# A nanobody on the surface of YajD

The surface that this nanobody covered on YajD, a putative HNH nuclease from Bacteroidales, was a largely polar patch of loops bordered by helices and a short strand.

Target sequence: MKARNKQYTELLNCTRWRNLRNTYLVSQPLCERCLQQGKTTPATEVHHIQPLENYINTPERMKALAYDPSNLQALCHACHVQVHIELKSKSKKATKERNKQLTELFVKKFFT

Starting nanobody: EVQLVESGGGLVQAGGSLRLSCVASGITDIRNTMAWYRQPPGNERDWVATIRVYITAYADSVKGRFTVSRDNAKNTLYLQMNSLEPEDTATYYCWDLDNLIWGQGTLVTVSS

Computed backbone of the complex, before any changes:
């Protein structure tokens, strides 16, 4: 079952990732989303802004994004949960918009 | 055809300063997660600095010497480089993480 995600798991279960994650949290010790709201909350988690799961079929890009410091964001747990909720909602919106576009193309084809 | 255009590179003596610019156009928006990378001759691209909204982050080798900033009205990202050293010699690239777009680069040569 995990064979298709083995590269993903290995990228995050290694010394390179642990060192990068820990170094990043030292340099960015406050939750970025809380800071934008005027709050000071310790960061405890590192989020990949471009989710690695979207690049399973392009392993070179997935690896590059895993260790790309520009792709990292320091968050508290509550904000990290919220980011994942938002990502799921955007995925549902994108599917709904694609289905709407297909319906509109059908209507256009049969009424013009 | 090119959505990120770097400029401001050149030859400078050690201890000098340069300011690089990256002008974004098309689908690129300077308010995205933007970064500077550099590629020294014969080496891989290395991360230099990242900017989002009000968050900046720097590689250890450039902290205190380099400053990333942006001008939203001009859709331009900047890298101010002070106290330049010969090891800063590289082609400098602008990176838009949100769109996964590289600029074409600007060469900085620091002579001793």
């Amino acid at each position: 079952m995990k064979a298709r995600n083995k590269q993903y798991t290995e990228l995050l279960n290694c010394t390179r990732w642990r060192n990068l994650r820990n170094t990043y949290l030292v340099s960015q010790p406050l939750c970025e989303r809380c800071l934008q709201q005027g709050k000071t909350t310790p960061a405890t988690e590192v989020h990949h802004i471009q989710p690695l799961e979207n690049y399973i079929n392009t392993p070179e890009r997935m690896k590059a994004l895993a260790y790309d410091p520009s792709n990292l964001q320091a968050l508290c747990h509550a904000c990290h949960v919220q980011v994942h909720i938002e990502l799921k909602s955007k995925s549902k919106k994108a599917t709904k918009e694609r289905n709407k576009q297909l319906t509109e193309l059908f209507v256009k084809k049969f009424f013009t | 055809e090119v959505q990120l255009v770097e400029s401001g590179g050149g030859l400078v003596q050690a201890g000098g300063s340069l300011r690089l610019s990256c002008v974004a156009s098309g689908i690129t928006d300077i308010r995205n997660t933007m970064a500077w990378y550099r590629q020294p001759p014969g080496n891989e691209r290395d991360w230099v600095a990242t900017i989002r909204v009000y968050i900046t982050a720097y590689a250890d080798s450039v902290k205190g010497r380099f400053t990333v900033s942006r001008d939203n009205a001009k859709n331009t990202l900047y890298l101010q480089m002070n106290s330049l050293e010969p090891e800063d010699t590289a082609t400098y690239y602008c990176w838009d993480l949100d769109n996964l777009i590289w600029g074409q680069g600007t060469l900085v040569t620091v002579s001793s």

Numbering is sequential along each chain, not an antibody scheme. All structures were computer-generated, and binding effects were predicted from them rather than measured.

## 1. I55D/L100D

The sequence containing I55D/L100D was predicted to bind far more loosely than the start, our first working design. In CDR2, I55 had rested against target E32; in CDR3, L100 had met target Q50, Y55 and R61. The variant could not be placed reliably, perhaps because aspartate sacrificed packing and repelled E32.

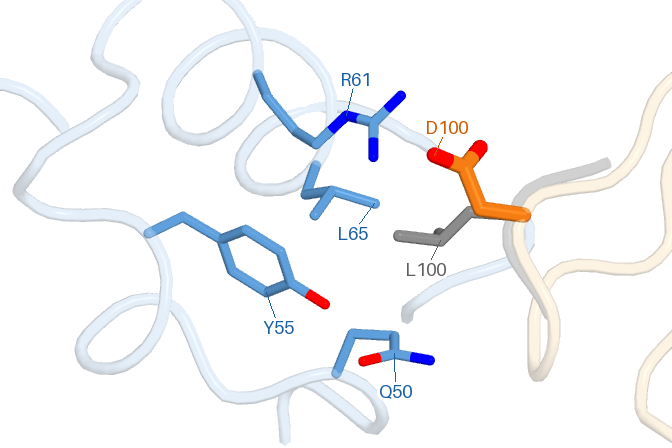
L100D is overlaid on the earlier pose, with the old side chain gray, the new one orange, and target Q50, Y55, R61 and L65 blue. Dashes in these pictures mark polar contacts in a single prediction; the text goes by what most predictions agree on, which may be fewer bonds.

## 2. T33L/L100W

Given T33L/L100W, the variant was expected to fall far short of the working design. T33, in CDR1, had only grazed target I49 and S70. No dependable binding mode emerged; either larger side chain may have crowded the interface.

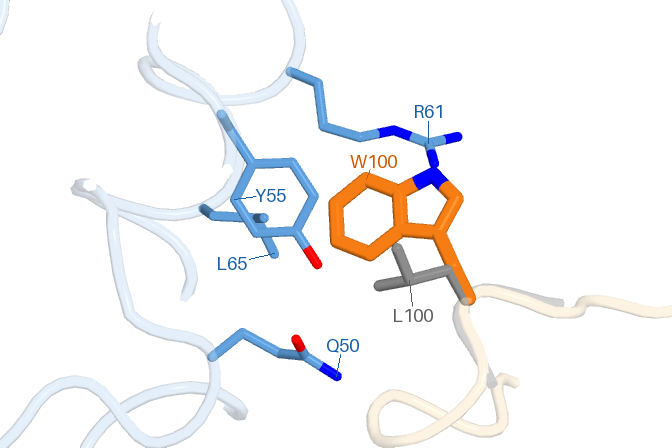
L100W is overlaid on the earlier pose beside target Q50, Y55 and R61.

## 3. T50Y/T56Y

Put simply, T50Y/T56Y made the modelled binder stick less tightly. In CDR2, Y50 kept threonine's contact with target S70, reached P69 and hydrogen-bonded to Y24. However, binder position 56 lost its backbone hydrogen bond to target Q28, and binder W95 its bond to S70, possibly outweighing those gains.

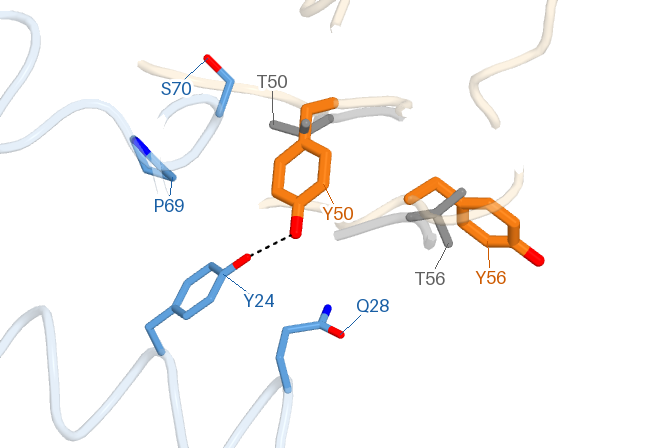
T50Y/T56Y appears with target Y24, Q28, P69 and S70.

## 4. I55L/A57G

I55L/A57G was a change that sharply reduced predicted affinity. Leucine still leaned on target E32, but glycine gave up a faint contact with target Q28, and binder T56 lost its backbone bond there. Glycine may have loosened CDR2.

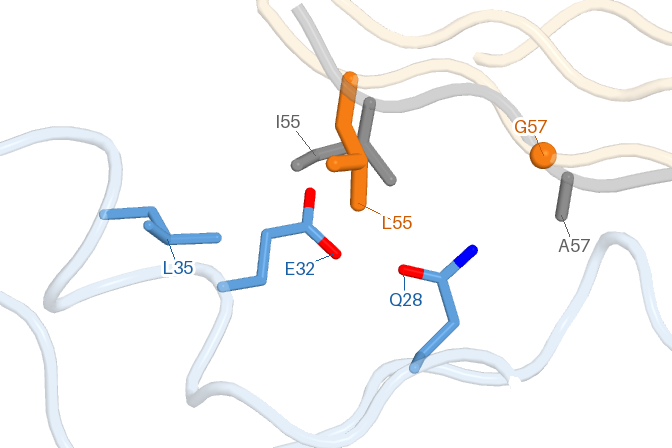
I55L/A57G appears with target Q28, E32 and L35.

## 5. R52L/A57M

The R52L/A57M sequence was predicted to bind much more loosely. In CDR2, R52 had formed a salt bridge with target E32 and a hydrogen bond to the target's L72 backbone. Leucine could supply neither, plausibly explaining why no convincing complex formed.

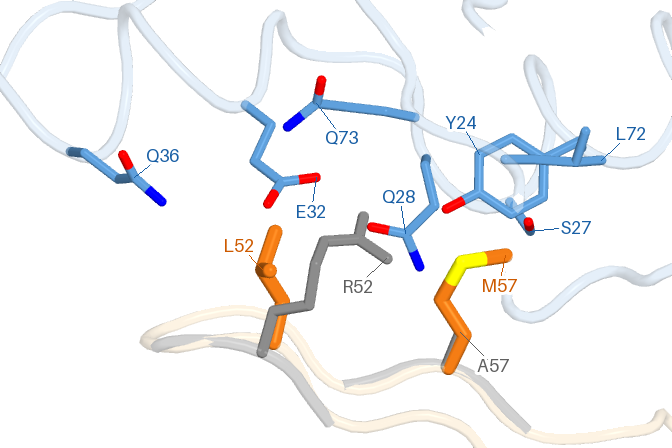
R52L/A57M is overlaid on the earlier pose near target Q28, E32 and L72.

## 6. T50V/L97I

With T50V/L97I, binding was expected to fall well below the working design's. L97, in CDR3, had nestled against target I49, Q50 and N71, its backbone bonding to Q50. Removing a hydroxyl beside target S70 and shifting a methyl branch were modest changes, yet together they left the placement uncertain.

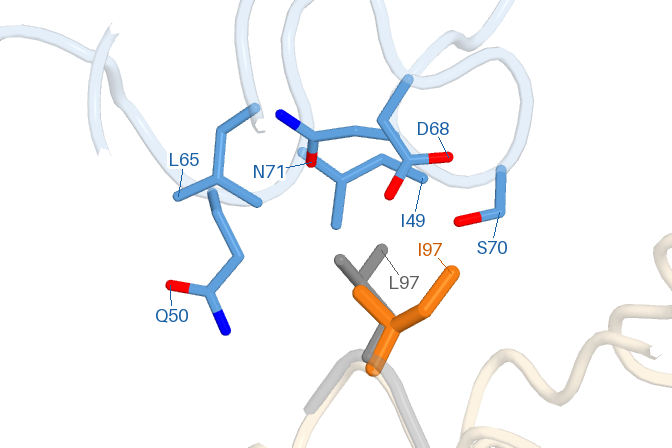
L97I is overlaid on the earlier pose beside target I49, Q50 and N71.

## 7. I55Y/D98Q

I55Y/D98Q made the modelled binder stick more tightly. The tyrosine kept the contact with target E32, extended to Q28 and hydrogen-bonded to Y24, suggesting that a ring with a polar tip suited this edge. Binder Q98 preserved the backbone bond to target Q50. Binder R52 lost its packing against target I49, and binder T56 its bond to Q28. Both mutations entered the working design.

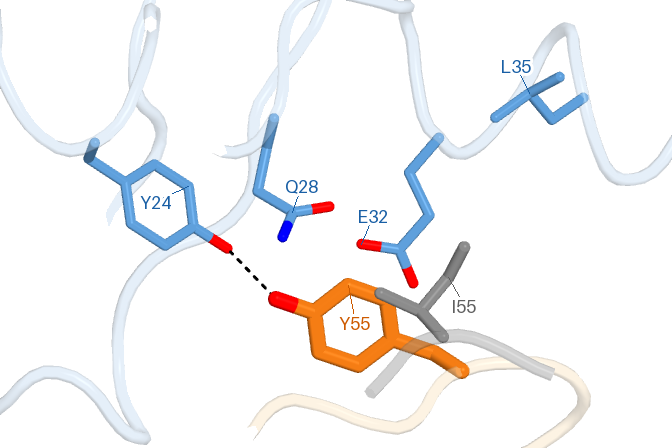
I55Y appears with target Y24, Q28, E32 and L35.

## 8. R52N/Y55H

R52N/Y55H was computed to be strongly affinity-reducing, and no reliable arrangement was found. Asparagine lacked arginine's charge and reach toward target E32, while histidine was probably too short to reproduce tyrosine's bond to target Y24.

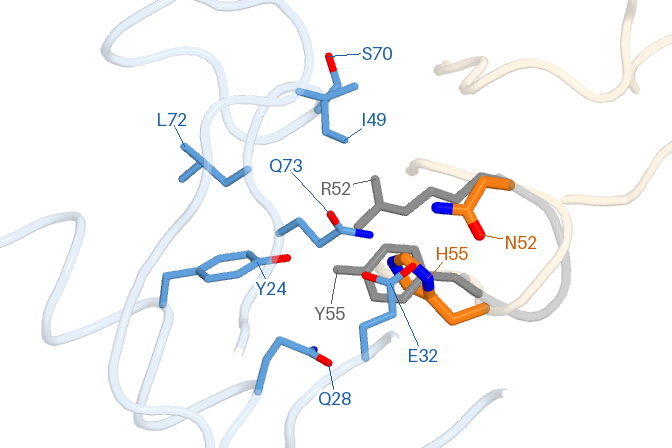
R52N/Y55H is overlaid on the earlier pose near target Y24, E32 and L72.

## 9. M34L/L100E

The sequence carrying M34L/L100E was predicted to bind far more loosely. Glutamate gained a salt bridge to target R61 and a hydrogen bond to target Y55, but shed leucine's packing against Q50, R61 and L65. Neither residue at binder position 34 steadily touched the target. Elsewhere, contacts shifted: binder R52 replaced binder Y55 in bonding to target Y24, and binder W95 lost its bond to target D68. The gains apparently could not cover the losses.

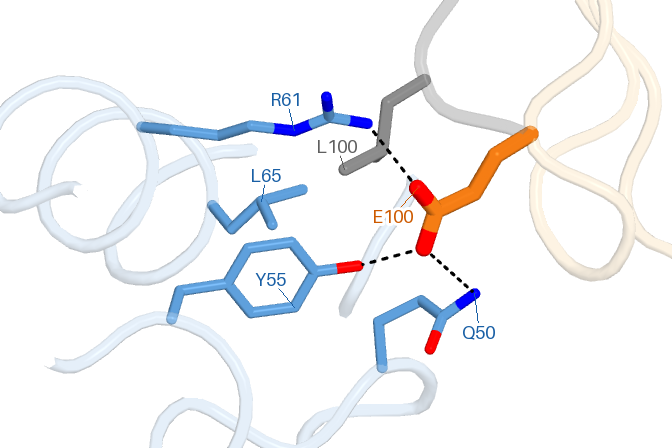
L100E appears with target Q50, Y55, R61 and L65.

## 10. R52E/L100M

Given R52E/L100M, the variant was expected to trail the working design badly, and its position was unresolved. Reversing the charge opposite target E32 probably turned attraction into repulsion, obscuring whether methionine could replace leucine.

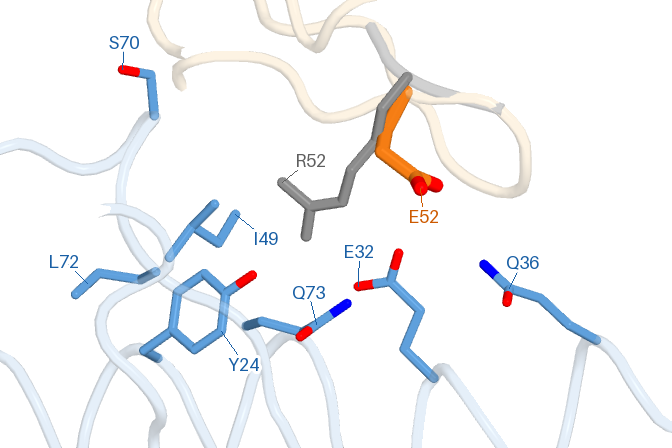
R52E is overlaid on the earlier pose near target E32 and L72.

## 11. T33D/T50R/L97W

In short, T33D/T50R/L97W made the modelled binder stick far less tightly, with no trustworthy fit. Two charges replaced threonines beside target S70, and a bulky ring replaced leucine beside target I49 and N71. Charge burial or crowding could have been responsible.

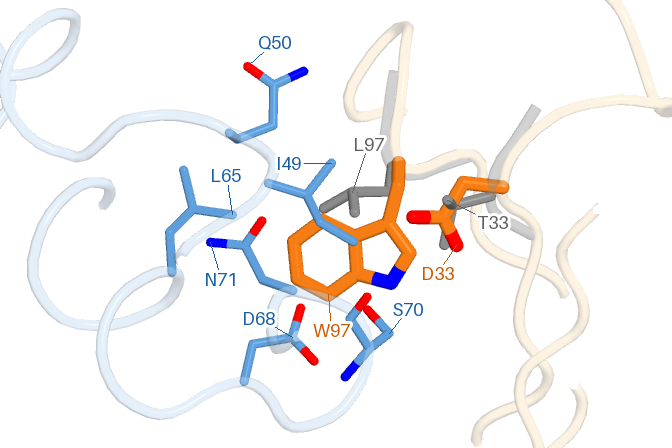
T33D/L97W is overlaid on the earlier pose near target I49, S70 and N71.

## 12. Y54G/Y55G/L100W

Y54G/Y55G/L100W greatly reduced predicted affinity and left the complex ill-defined. The glycines removed rings that had contacted target Q36, Y24, Q28 and E32, while tryptophan may have been too large for leucine's place beside target R61.

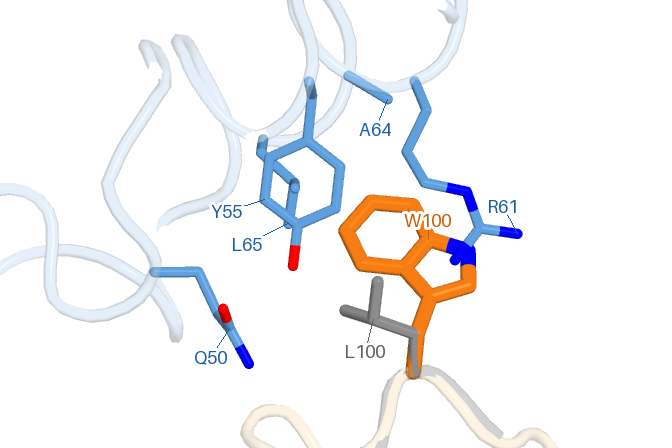
L100W is overlaid on the earlier pose beside target Y55, R61 and L65.

## 13. V53P/Y54G/A57Q

The sequence containing V53P/Y54G/A57Q was predicted to bind more tightly. Where alanine had made no lasting contact, Q57 lay against target Q28 and hydrogen-bonded to it, as two amides readily can. Binder P53 retained the backbone bond to target Q36, which G54 now merely brushed. Proline and glycine may also have suited the loop's turn, so credit could not be assigned. All three joined I55Y/D98Q in the working design.

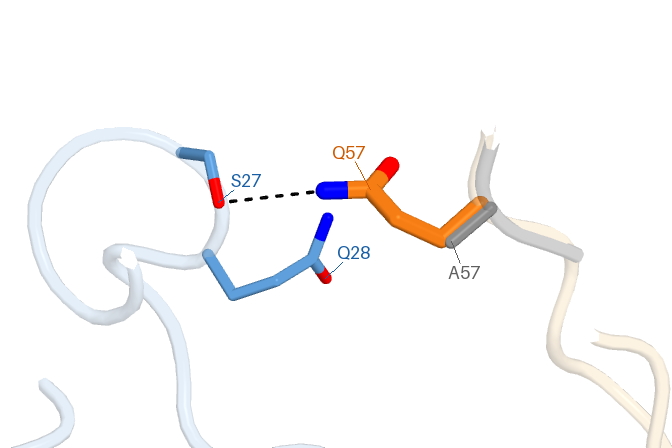
A57Q appears with target S27 and Q28.

## 14. A35L/L97W/L100V

With A35L/L97W/L100V, binding was expected to fall far short of the new working design's, and no clear orientation emerged. Added bulk may have crowded the target loop around S70 and N71, while valine offered less reach toward target R61 and L65.

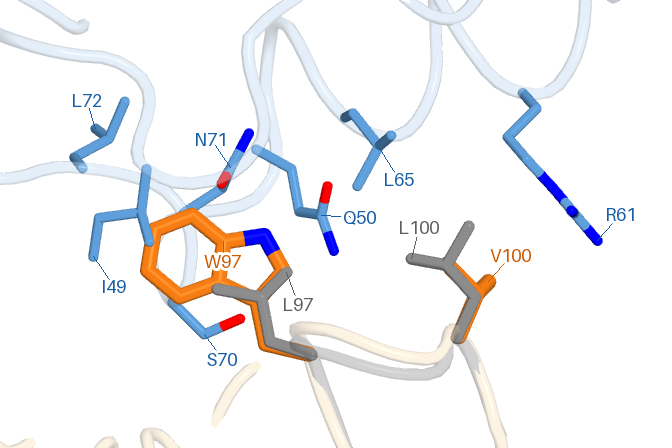
L97W/L100V is overlaid on the earlier pose near target I49, R61, L65 and N71.

## 15. G54F/Y55E/L97Q

G54F/Y55E/L97Q made the modelled binder stick much less tightly, without a credible placement. Phenylalanine restored a ring near target Q36, glutamate brought a like charge toward target E32, and glutamine put a polar group beside target I49. The latter two seemed the likelier liabilities.

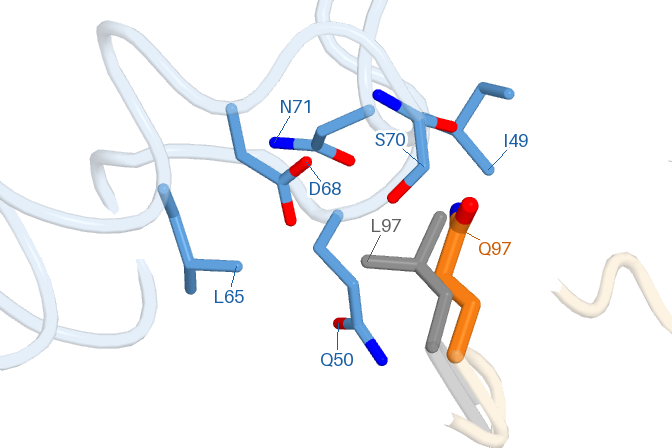
L97Q is overlaid on the earlier pose beside target I49, Q50 and N71.

## 16. Q98H/N99S/L100Q

Q98H/N99S/L100Q lowered computed affinity steeply and left the geometry in doubt. Binder Q98 had bonded through its backbone, and N99 had made no stable contact. Suspicion therefore fell on losing leucine's packing against target Y55, R61 and L65.

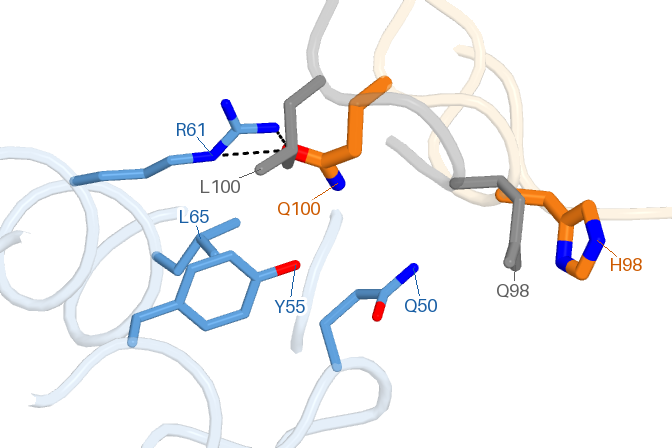
Q98H/L100Q appears with target Q50, Y55, R61 and L65.

## 17. G54K/Y55G/L97I

The G54K/Y55G/L97I sequence was predicted to bind far more loosely. Lysine reached target L35 and made a backbone bond to Q28, but glycine lost all of tyrosine's contacts, and isoleucine traded target I49 for S70. Binder R52 gained contacts while P53 and Q57 lost their hydrogen bonds, suggesting that CDR2 had resettled unfavorably.

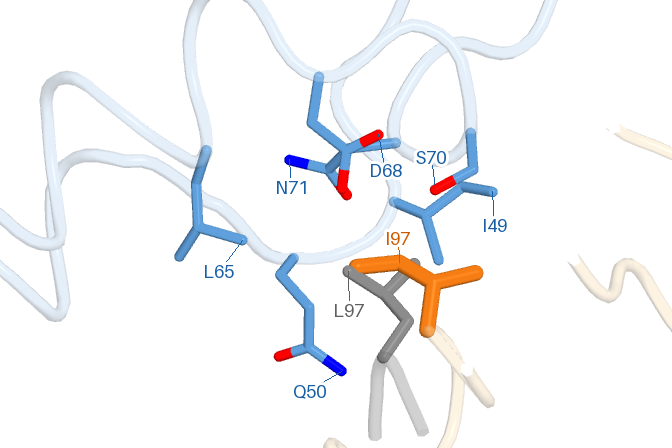
L97I appears with target I49, Q50, S70 and N71.

## 18. G54A/Y55T/L97F

Given G54A/Y55T/L97F, the variant was expected to lag far behind the working design, and it found no well-defined seat. Threonine probably could not reach target Y24 as tyrosine had, and phenylalanine may have fitted poorly beside target I49 and N71.

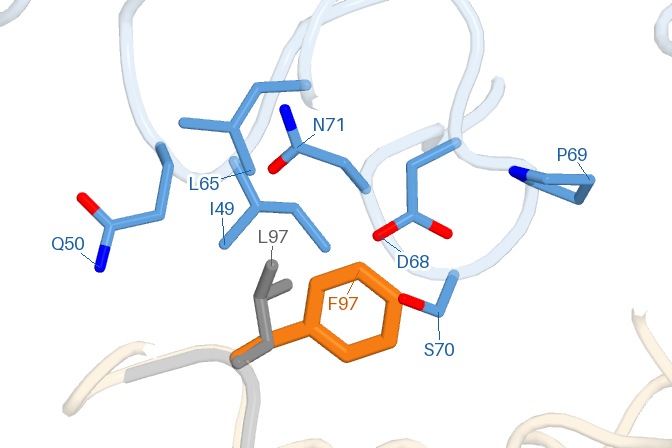
L97F is overlaid on the earlier pose beside target I49, Q50 and N71.

## 19. Y55F/Q57L/L100E

Put simply, Y55F/Q57L/L100E made the modelled binder stick less tightly. Phenylalanine and leucine maintained packing but lacked the groups that had hydrogen-bonded to target Y24 and Q28. Glutamate again bonded to target Y55 and R61 while losing L65, and binder W95 lost its bond to target S70. Any of these losses could have mattered.

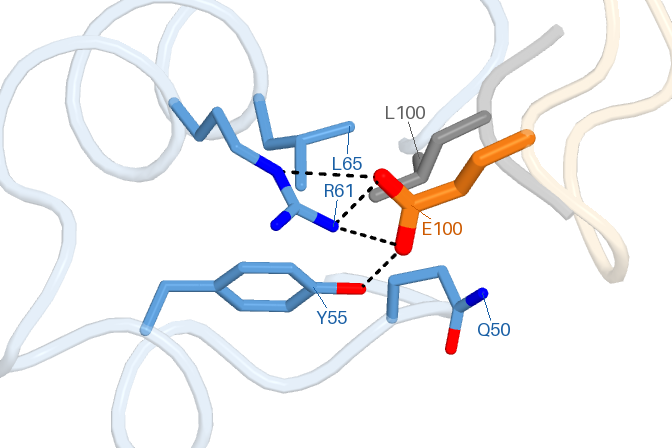
L100E appears with target Q50, Y55, R61 and L65.

## What this surface wanted

The best design carried V53P/Y54G/I55Y/A57Q/D98Q, from designs 7 and 13. It was predicted to bind far better than the start, through a confidently modelled interface.

Final nanobody: EVQLVESGGGLVQAGGSLRLSCVASGITDIRNTMAWYRQPPGNERDWVATIRPGYTQYADSVKGRFTVSRDNAKNTLYLQMNSLEPEDTATYYCWDLQNLIWGQGTLVTVSS

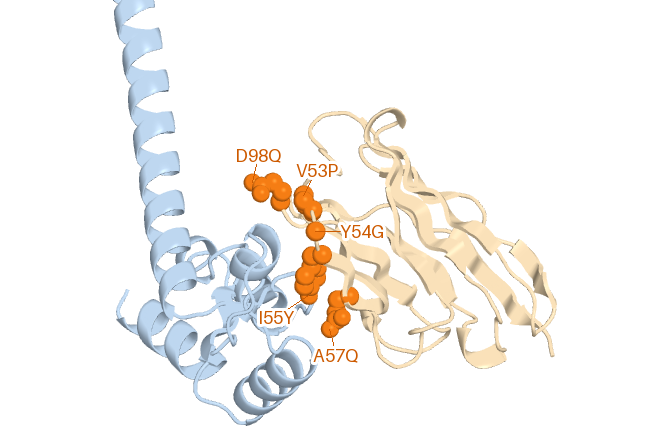
The final complex shows the target in pale blue and the binder in pale orange, with mutated side chains as orange spheres.

Because mutations always came in groups, preferences at single positions remained inferences. In CDR2, the predictions favored long side chains with polar ends: arginine at 52 for target E32 and the L72 backbone, tyrosine at 55 for target Y24, Q28 and E32, and glutamine at 57 for target Q28.

Binder Y37, W47, T50 and W95 held the target's D68–S70 loop, with small, polar threonine favored at 50. In CDR3, the predictions favored leucine at 97, against target I49, Q50 and N71, and at 100, against target Y55, R61 and L65. Binder positions 53 and 98 bonded through their backbones.

The predictions argued against acids facing target E32, extra bulk near target S70, and replacing either CDR3 leucine, even in exchange for a salt bridge.